Scientist: The target is a bacterial protein of the nuclear transport factor 2 family, possibly a single domain of it: MKTLEDRLRVLEDLEEIRKLKARYAAACDNNYDADAIAALFTDDAVWDGGTLGIAEGRAAIRKFFARASEFFPFAMHNVMNPIIEIDGDQATAVWNLLQPATMAKGNQAVWLAATYHDEYARTGDGWRFVRLIVRTHFLTPYDEGWARQPFV

The starting design is a 64-residue minibinder: MLSIEERFVESAEELGIDPDIARAEFDKLRKDYDYEDDDFEQIIRNQKNGYLFIAFAYLLMFYN

A model of the two together, with the target as the first chain:
């Protein structure tokens, strides 16, 4: 039987995880602020972009994002529809992403859609990403659309 | 025995990246982004395992 305190703690953890993900999105949308992004991850965390590559460790994650604005001078990470599961000091979530962006190559406006599969841990400094997986469904020129041209 | 730079450039060439562009990228990563040999080893390892590492993905998007 869960106490009222236990139930409140779960709601607080949910809110903190939602804020953590929102901070990730905001840091990405602030010209991919690499220090701010990396601070959201544990030291040995993994950022997994699939076929785009895997950054292993906070230092590698920071280095990856330090260059991201050279390739994506504009991005707006609209993260939404979370399904969050908490198990004590660990949690997982699935999020949708719909992201207008500019690619520097050709100054192209694109739509990116993806699903996030996140793993989190409660640390002494709050909740942090342990693993962030991005599974991209399309990255389409804004005026083509995903049905005709799912990728650039 | 190939240096870490030579191995990085060879890995980029396998993806179709111009070696002069790859060398310039290696120098930029080391000088401007503080990449160390272990970071380059991670890049090379990920390409070998069938995943593009982020730096090669950037080069492919930017220069191809």
């Amino acid at each position: 039987m869960k106490t009222l305190e236990d139930r409140l703690r779960v709601l607080e953890d949910l809110e903190e995880i939602r804020k953590l993900k929102a901070r990730y999105a905001a840091a990405c949308d602030n010209n991919y602020d690499a220090d701010a992004i990396a601070a959201l991850f544990t030291d040995d965390a993994v950022w997994d972009g699939g076929t785009l590559g895997i950054a292993e460790g906070r230092a590698a994650i920071r280095k990856f994002f330090a260059r991201a604005s050279e390739f994506f001078p504009f991005a707006m990470h609209n993260v939404m529809n979370p399904i969050i599961e908490i198990d004590g000091d660990q949690a997982t979530a699935v999020w949708n992403l719909l992201q207008p962006a500019t690619m520097a190559k050709g100054n192209q406006a694109v739509w990116l859609a993806a699903t996030y599969h996140d793993e989190y841990a409660r640390t002494g400094d709050g909740w942090r990403f342990v693993r962030l997986i991005v599974r991209t469904h399309f990255l389409t020129p804004y005026d083509e659309g995903w049905a005709r041209q799912p990728f650039v | 025995m190939l240096s870490i730079e030579e191995r990085f450039v060879e890995s980029a060439e396998e993806l179709g990246i111009d070696p002069d562009i790859a060398r310039a990228e290696f120098d930029k990563l080391r000088k401007d982004y503080d990449y160390e040999d272990d970071d380059f080893e991670q890049i090379i390892r990920n390409q070998k395992n069938g995943y593009l590492f982020i730096a090669f993905a950037y080069l492919l998007m930017f220069y191809n």

Where does it sit?

Colleague: On a target strand around Ile54 and Glu56, and a helical stretch carrying Lys63, Phe64, Arg67, Glu70 and Phe71. All structures and binding outcomes here are computed, with no measured affinities behind them. Each design mutates the parent sequence, meaning the best binder so far.

Scientist: Binder loop residue Tyr33 rests on target Ala66 and Arg67 and hydrogen-bonds to Glu70. After Y33F, does binding go down?

Colleague: No, it is predicted to stay level, so the parent stands. Phe33 keeps the packing without the hydrogen bond, and binder Met61 gains contact with target Met103. The hydroxyl seems dispensable.

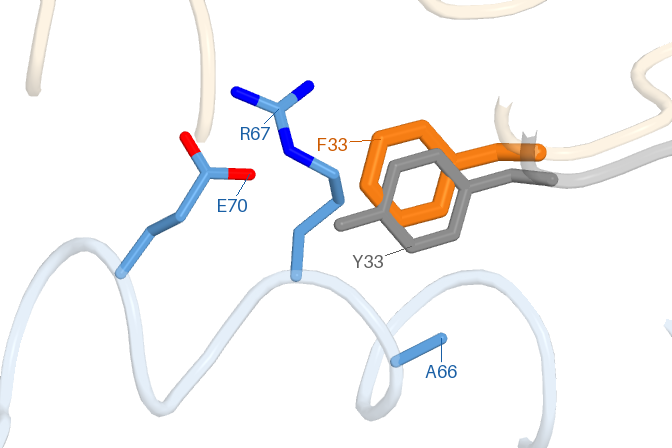
Y33F by target Ala66, Arg67 and Glu70, with the old side chain gray, the new one orange and target residues blue. Each close-up shows one of several predicted models, with close polar atoms joined by dashes; the description keeps to bonds found in a majority of the models.

Scientist: Lys28, in the binder's second helix, pairs with target Glu70 near the like-charged Arg67. Does K28R favour or disfavour binding?

Colleague: The prediction disfavours it, and no reliable pose emerges. Arginine keeps the charge, but its broader tip may sit poorly beside target Arg67.

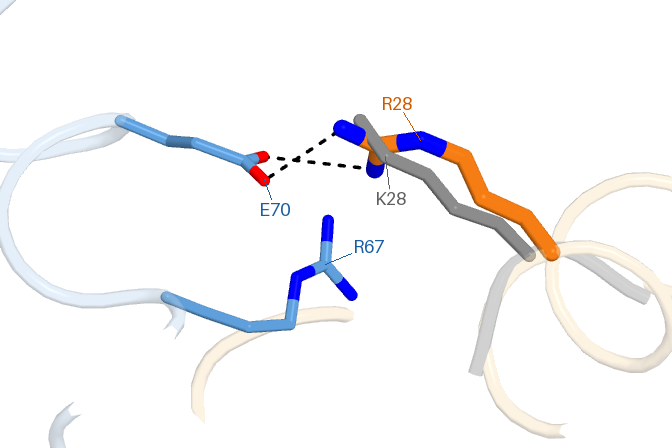
K28R near target Arg67 and Glu70.

Scientist: Tyr58, in the binder's fourth helix, lies against target Phe71. Is binding stronger or weaker with Y58I?

Colleague: Weaker, as modelled, with uncertain placement. A shorter, branched side chain probably cannot replace the ring's broad contact.

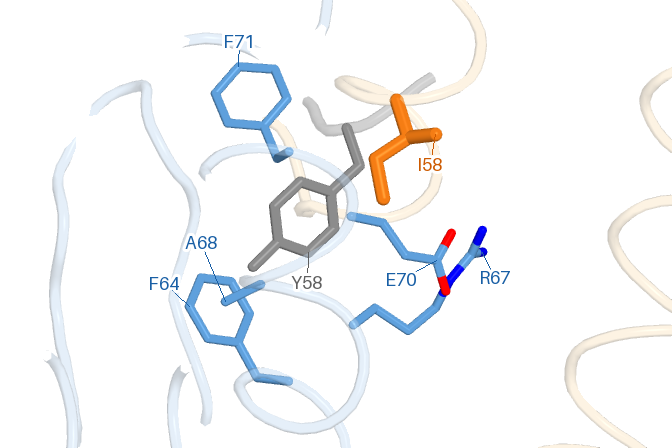
Y58I with target Phe64, Arg67 and Phe71.

Scientist: Binder Glu25, in helix two, forms a salt bridge with target Arg67, while Met61, in helix four, grazes target Met103. Do E25L and M61R together lower binding?

Colleague: Yes, predicted binding falls, and the pose is unresolved. Leucine cannot form that bridge and arginine adds a charge, so either could be responsible.

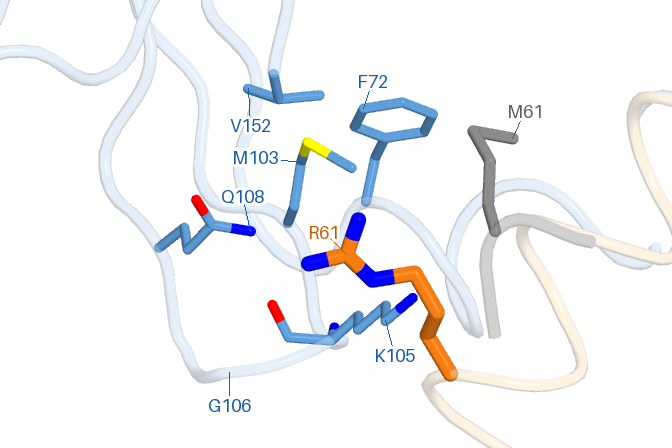
M61R near target Phe72, Met103 and Lys105, laid onto the earlier design's pose.

Scientist: Binder loop residue Phe53 brushes target Leu52, and Leu60, in helix four, has no lasting contact. Does F53Y with L60F help or hinder?

Colleague: Neither, by prediction. Tyr53 meets target Ile54, while Phe60 stays unengaged. Binder residues 52, 54 and 61 gain backbone hydrogen bonds to target Thr51, Leu52 and Lys105, respectively, yet the parent stays.

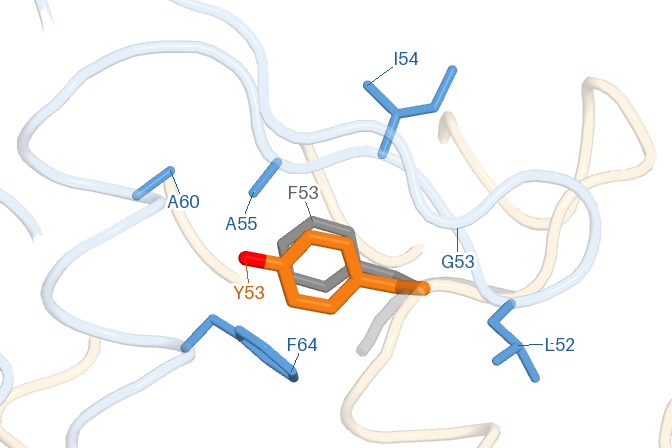
F53Y beside target Leu52, Gly53 and Ile54.

Scientist: The binder's own Ile54, at the start of helix four, presses on target Phe64. Stronger or weaker with I54E?

Colleague: Weaker in the prediction, with no trustworthy pose. Burying a carboxylate beside an aromatic ring is probably costly.

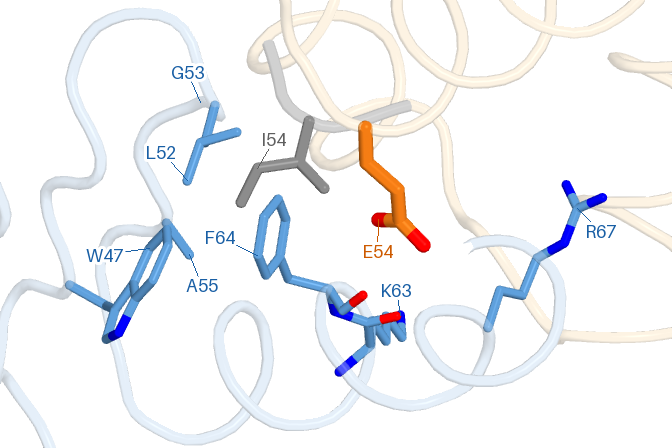
I54E near target Trp47, Leu52 and Phe64.

Scientist: I54A puts a methyl group at that same contact with target Phe64. Does binding drop?

Colleague: Yes, it is expected to, and the placement is again doubtful. Alanine is uncharged, so reduced packing may be the cost in this sequence.

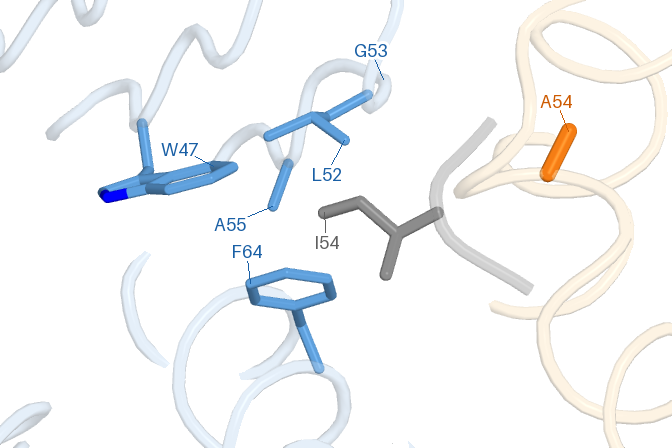
I54A near target Leu52 and Phe64.

Scientist: In the binder loop, Tyr51 contacts target Gly50 and Ile54, and Leu52 shares a backbone hydrogen bond with target Gly53. Do Y51R and L52F favour binding or disfavour it?

Colleague: They are predicted to do neither, leaving the parent in place. Arg51 pairs with target Asp48 and still contacts Ile54, and binder Phe53 reaches target Ala55. Phe52 only skims the strand, without the backbone bond, so gains and losses may cancel.

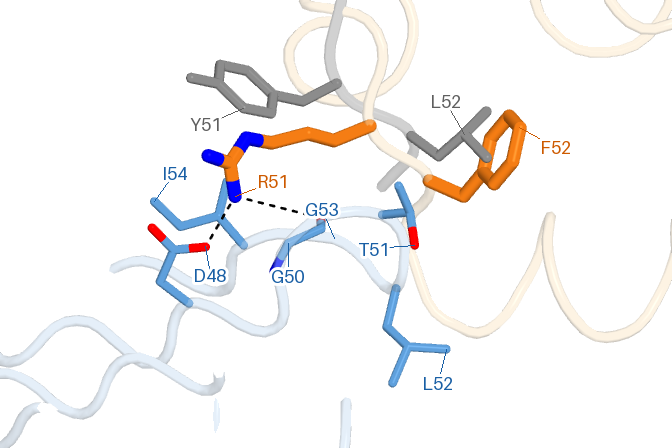
Y51R and L52F along target Asp48, Gly50, Gly53 and Ile54.

Scientist: Asp39, in the binder's third helix, leans on target Lys63 and forms a salt bridge with it. Is D39G stronger or weaker?

Colleague: Weaker, as computed, with no dependable pose. Glycine removes the countercharge and may also loosen the helix.

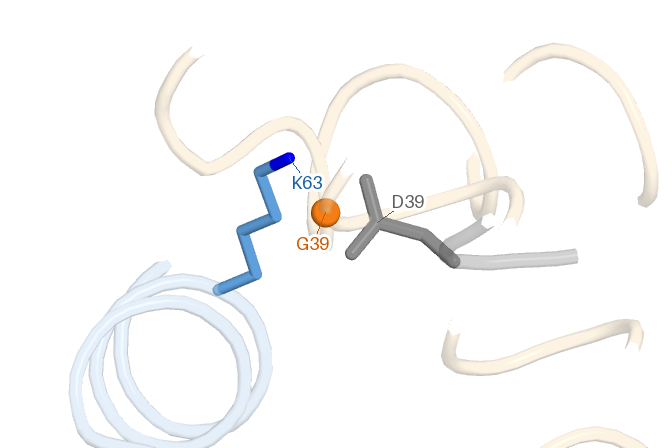
D39G by target Lys63, laid onto the earlier design's pose.

Scientist: F53L replaces the binder ring that brushes target Leu52. Does binding decline?

Colleague: No, predicted binding is about level, though the pose is uncertain, and the parent is kept. The ring may contribute little.

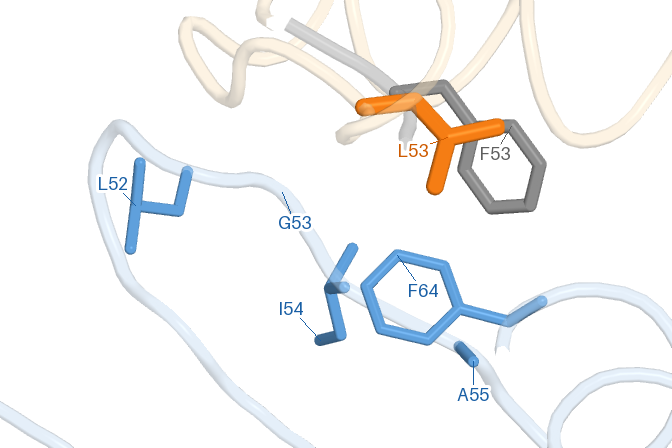
F53L near target Leu52, Ile54 and Phe64.

Scientist: Binder loop residue Tyr35 lies on target Lys63, and Leu60 makes no regular contact. What do Y35R and L60P do to binding?

Colleague: They disfavour it in the model, which settles on no clear pose. Arginine could repel that lysine, and proline could disrupt helix four; their effects cannot be separated.

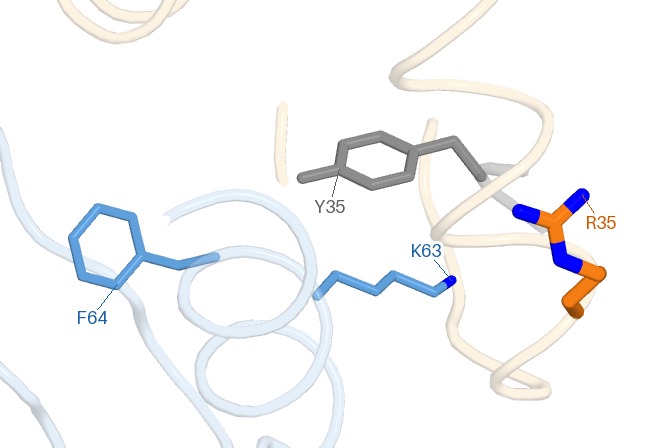
Y35R by target Lys63 and Phe64, laid onto the earlier design's pose.

Scientist: Binder Tyr51 touches target Gly50 and Ile54, and binder Ile54 touches target Phe64. With Y51R and I54G, is binding stronger or weaker?

Colleague: Stronger, by prediction, and this becomes the parent sequence. Arg51 keeps contact with target Ile54, while Gly54 hardly reaches Phe64. Binder Phe53 and Met61 gain target Ala55 and Met103, respectively. Those contacts don't explain why glycine works where alanine did not. It may let the backbone settle differently, but neither mutation is isolated.

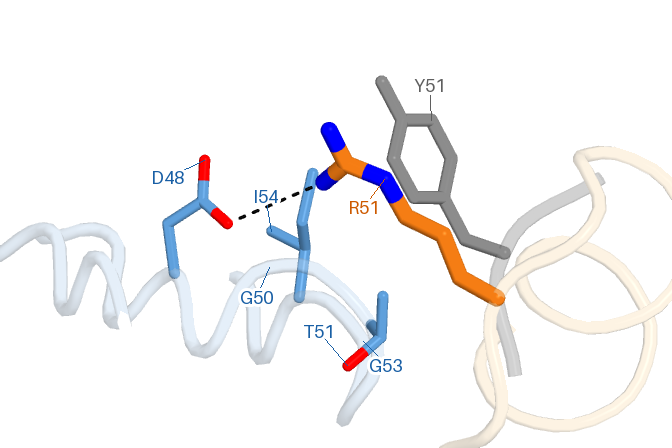
Y51R with target Asp48, Gly50 and Ile54.

Scientist: On this parent, E25W replaces the binder glutamate paired with target Arg67. Does binding go down?

Colleague: Yes, the predicted drop is large, and the pose is unreliable. Both designs that remove this acid fare worse, suggesting that the salt bridge matters; tryptophan's bulk may add to the cost.

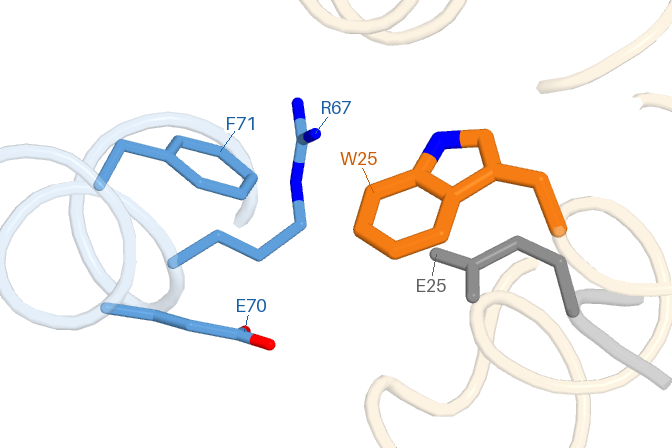
E25W near target Arg67, Glu70 and Phe71.

Scientist: Binder Tyr33 now contacts target Arg67 and hydrogen-bonds to Glu70, while Phe62, in helix four, meets target Phe71 and Lys105. Does Y33F with F62Y favour or disfavour binding?

Colleague: It favours predicted binding, and both mutations carry forward. Phe33 covers target Ala66 and Arg67, and Tyr62 adds target Ala104 to its contacts, though binder Met61 leaves Met103. Y33F alone was neutral on the earlier parent, which hints at Tyr62 without proving it.

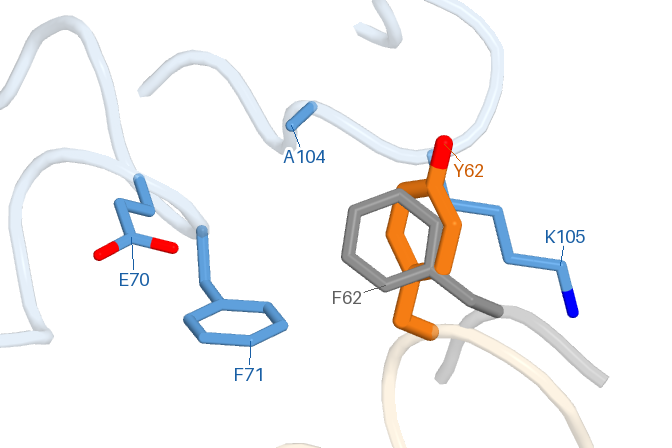
F62Y with target Phe71, Ala104 and Lys105.

Scientist: Binder Asn46, in helix three, just reaches target Glu56, and Tyr62 nestles against target Phe71, Ala104 and Lys105. Stronger or weaker with N46V and Y62W?

Colleague: Weaker, as modelled. Val46 contacts target Ile54, and Trp62 keeps its neighbours and adds a backbone hydrogen bond to Lys105. Binder Arg45 pairs with target Glu56, while Arg51 switches from Glu56 to Asp48. Binder Phe53 loses target Glu56, and Gly54 loses its backbone bond to target Ile54. That rearrangement along the strand may outweigh the gains.

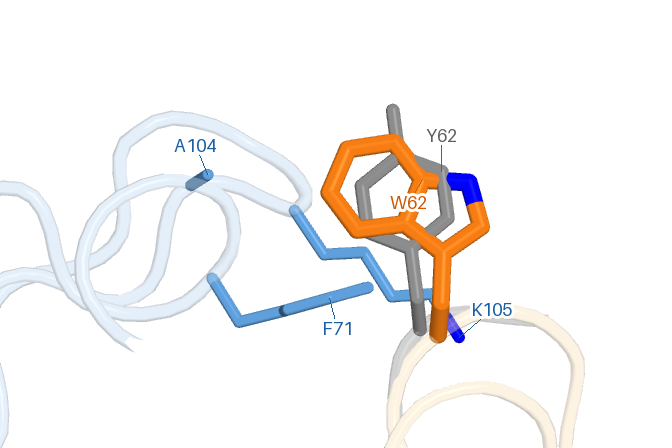
Y62W with target Phe71, Ala104 and Lys105.

Scientist: In the parent, binder Phe53 lies across target Ile54 and Glu56. Does F53D reduce binding?

Colleague: No, predicted binding rises greatly, making this the parent sequence. Asp53 only grazes target Gly53 and Ile54, while binder Ala57 gains contact with target Leu52. The contacts hardly explain so large a gain. Aspartate often caps the start of a helix and might steady helix four.

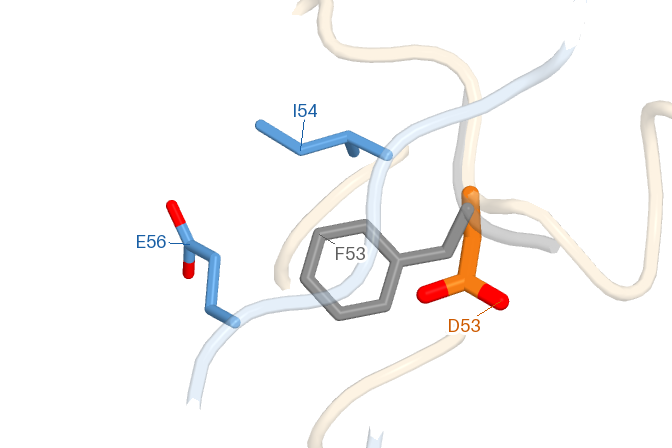
F53D beside target Ile54 and Glu56.

Scientist: Binder Tyr58 now sits among target Phe64, Arg67, Ala68 and Phe71, hydrogen-bonding to the backbone of Phe64 and Ala68. Does Y58A help or hinder?

Colleague: It hinders predicted binding. Ala58 retains only the Phe71 contact. Together with Y58I, this suggests the spot needs tyrosine's reach, and perhaps its hydroxyl.

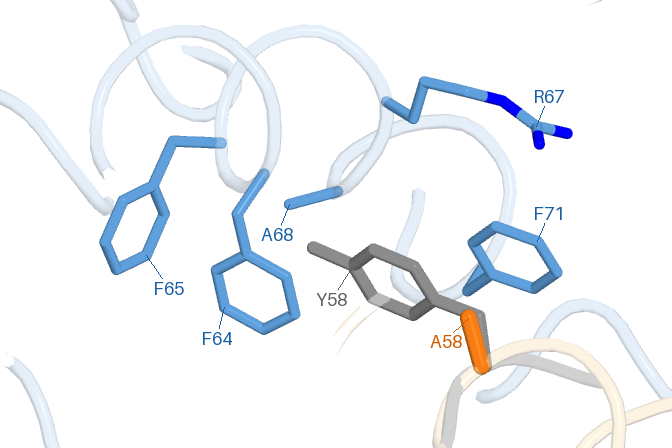
Y58A among target Phe64, Arg67, Ala68 and Phe71.

Scientist: Binder Ala57, in helix four, rests on target Leu52. Is A57V stronger or weaker?

Colleague: Weaker in the prediction. Val57 touches target Leu52 and Gly53, but binder Leu52 loses target Thr51. The branched side chain may nudge the loop away, and it suits a helix less well.

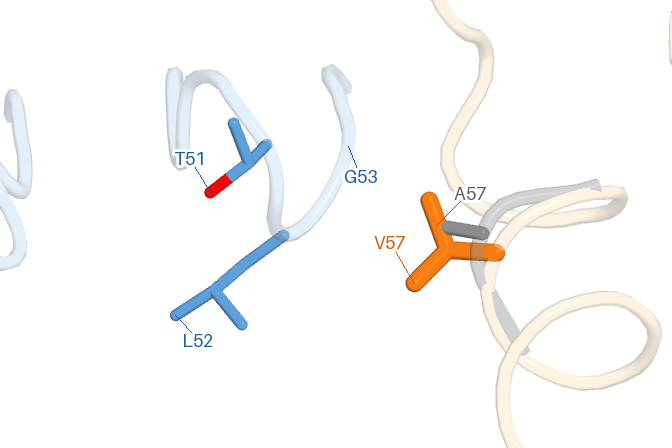
A57V by target Thr51, Leu52 and Gly53.

Scientist: Which design is best overall?

Colleague: The one carrying Y33F, Y51R, F53D, I54G and F62Y. It is predicted to bind far better than the start, with a confidently modelled interface: MLSIEERFVESAEELGIDPDIARAEFDKLRKDFDYEDDDFEQIIRNQKNGRLDGAFAYLLMYYN

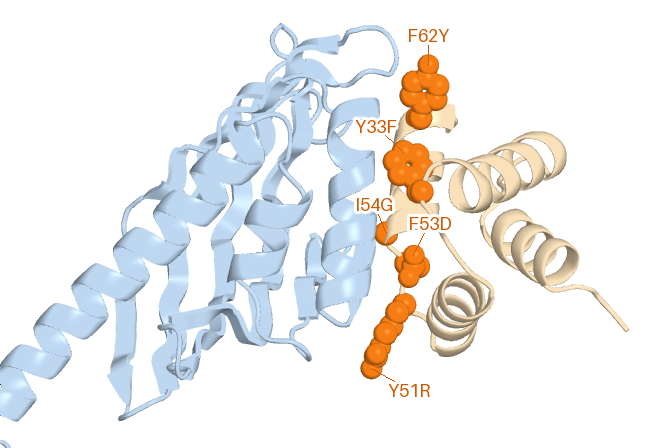
The final complex, with the target pale blue, the binder pale orange and side chains that differ from the start as orange spheres.

Scientist: What does this target want from a binder?

Colleague: Along the target helix, the predictions favour matched charges: binder Glu25 for target Arg67, Lys28 for Glu70 and Asp39 for Lys63. They also favour rings, with binder Phe33 over target Ala66 and Arg67, Tyr35 on Lys63, Tyr58 between Phe64 and Phe71, and Tyr62 against Phe71, Ala104 and Lys105.

At the target strand, they favour a close backbone fit. Binder Leu52 and Gly54 hydrogen-bond to the backbone of target Ile54, and Arg51 pairs with target Glu56, although Arg51 and Gly54 are supported only as a pair. Small side chains suit the neighbouring binder positions, aspartate at 53 and alanine at 57.

They argue against removing the binder's acids at 25 and 39, swapping Lys28 for arginine, shrinking Tyr58, enlarging Ala57, or putting glutamate or alanine alone at 54.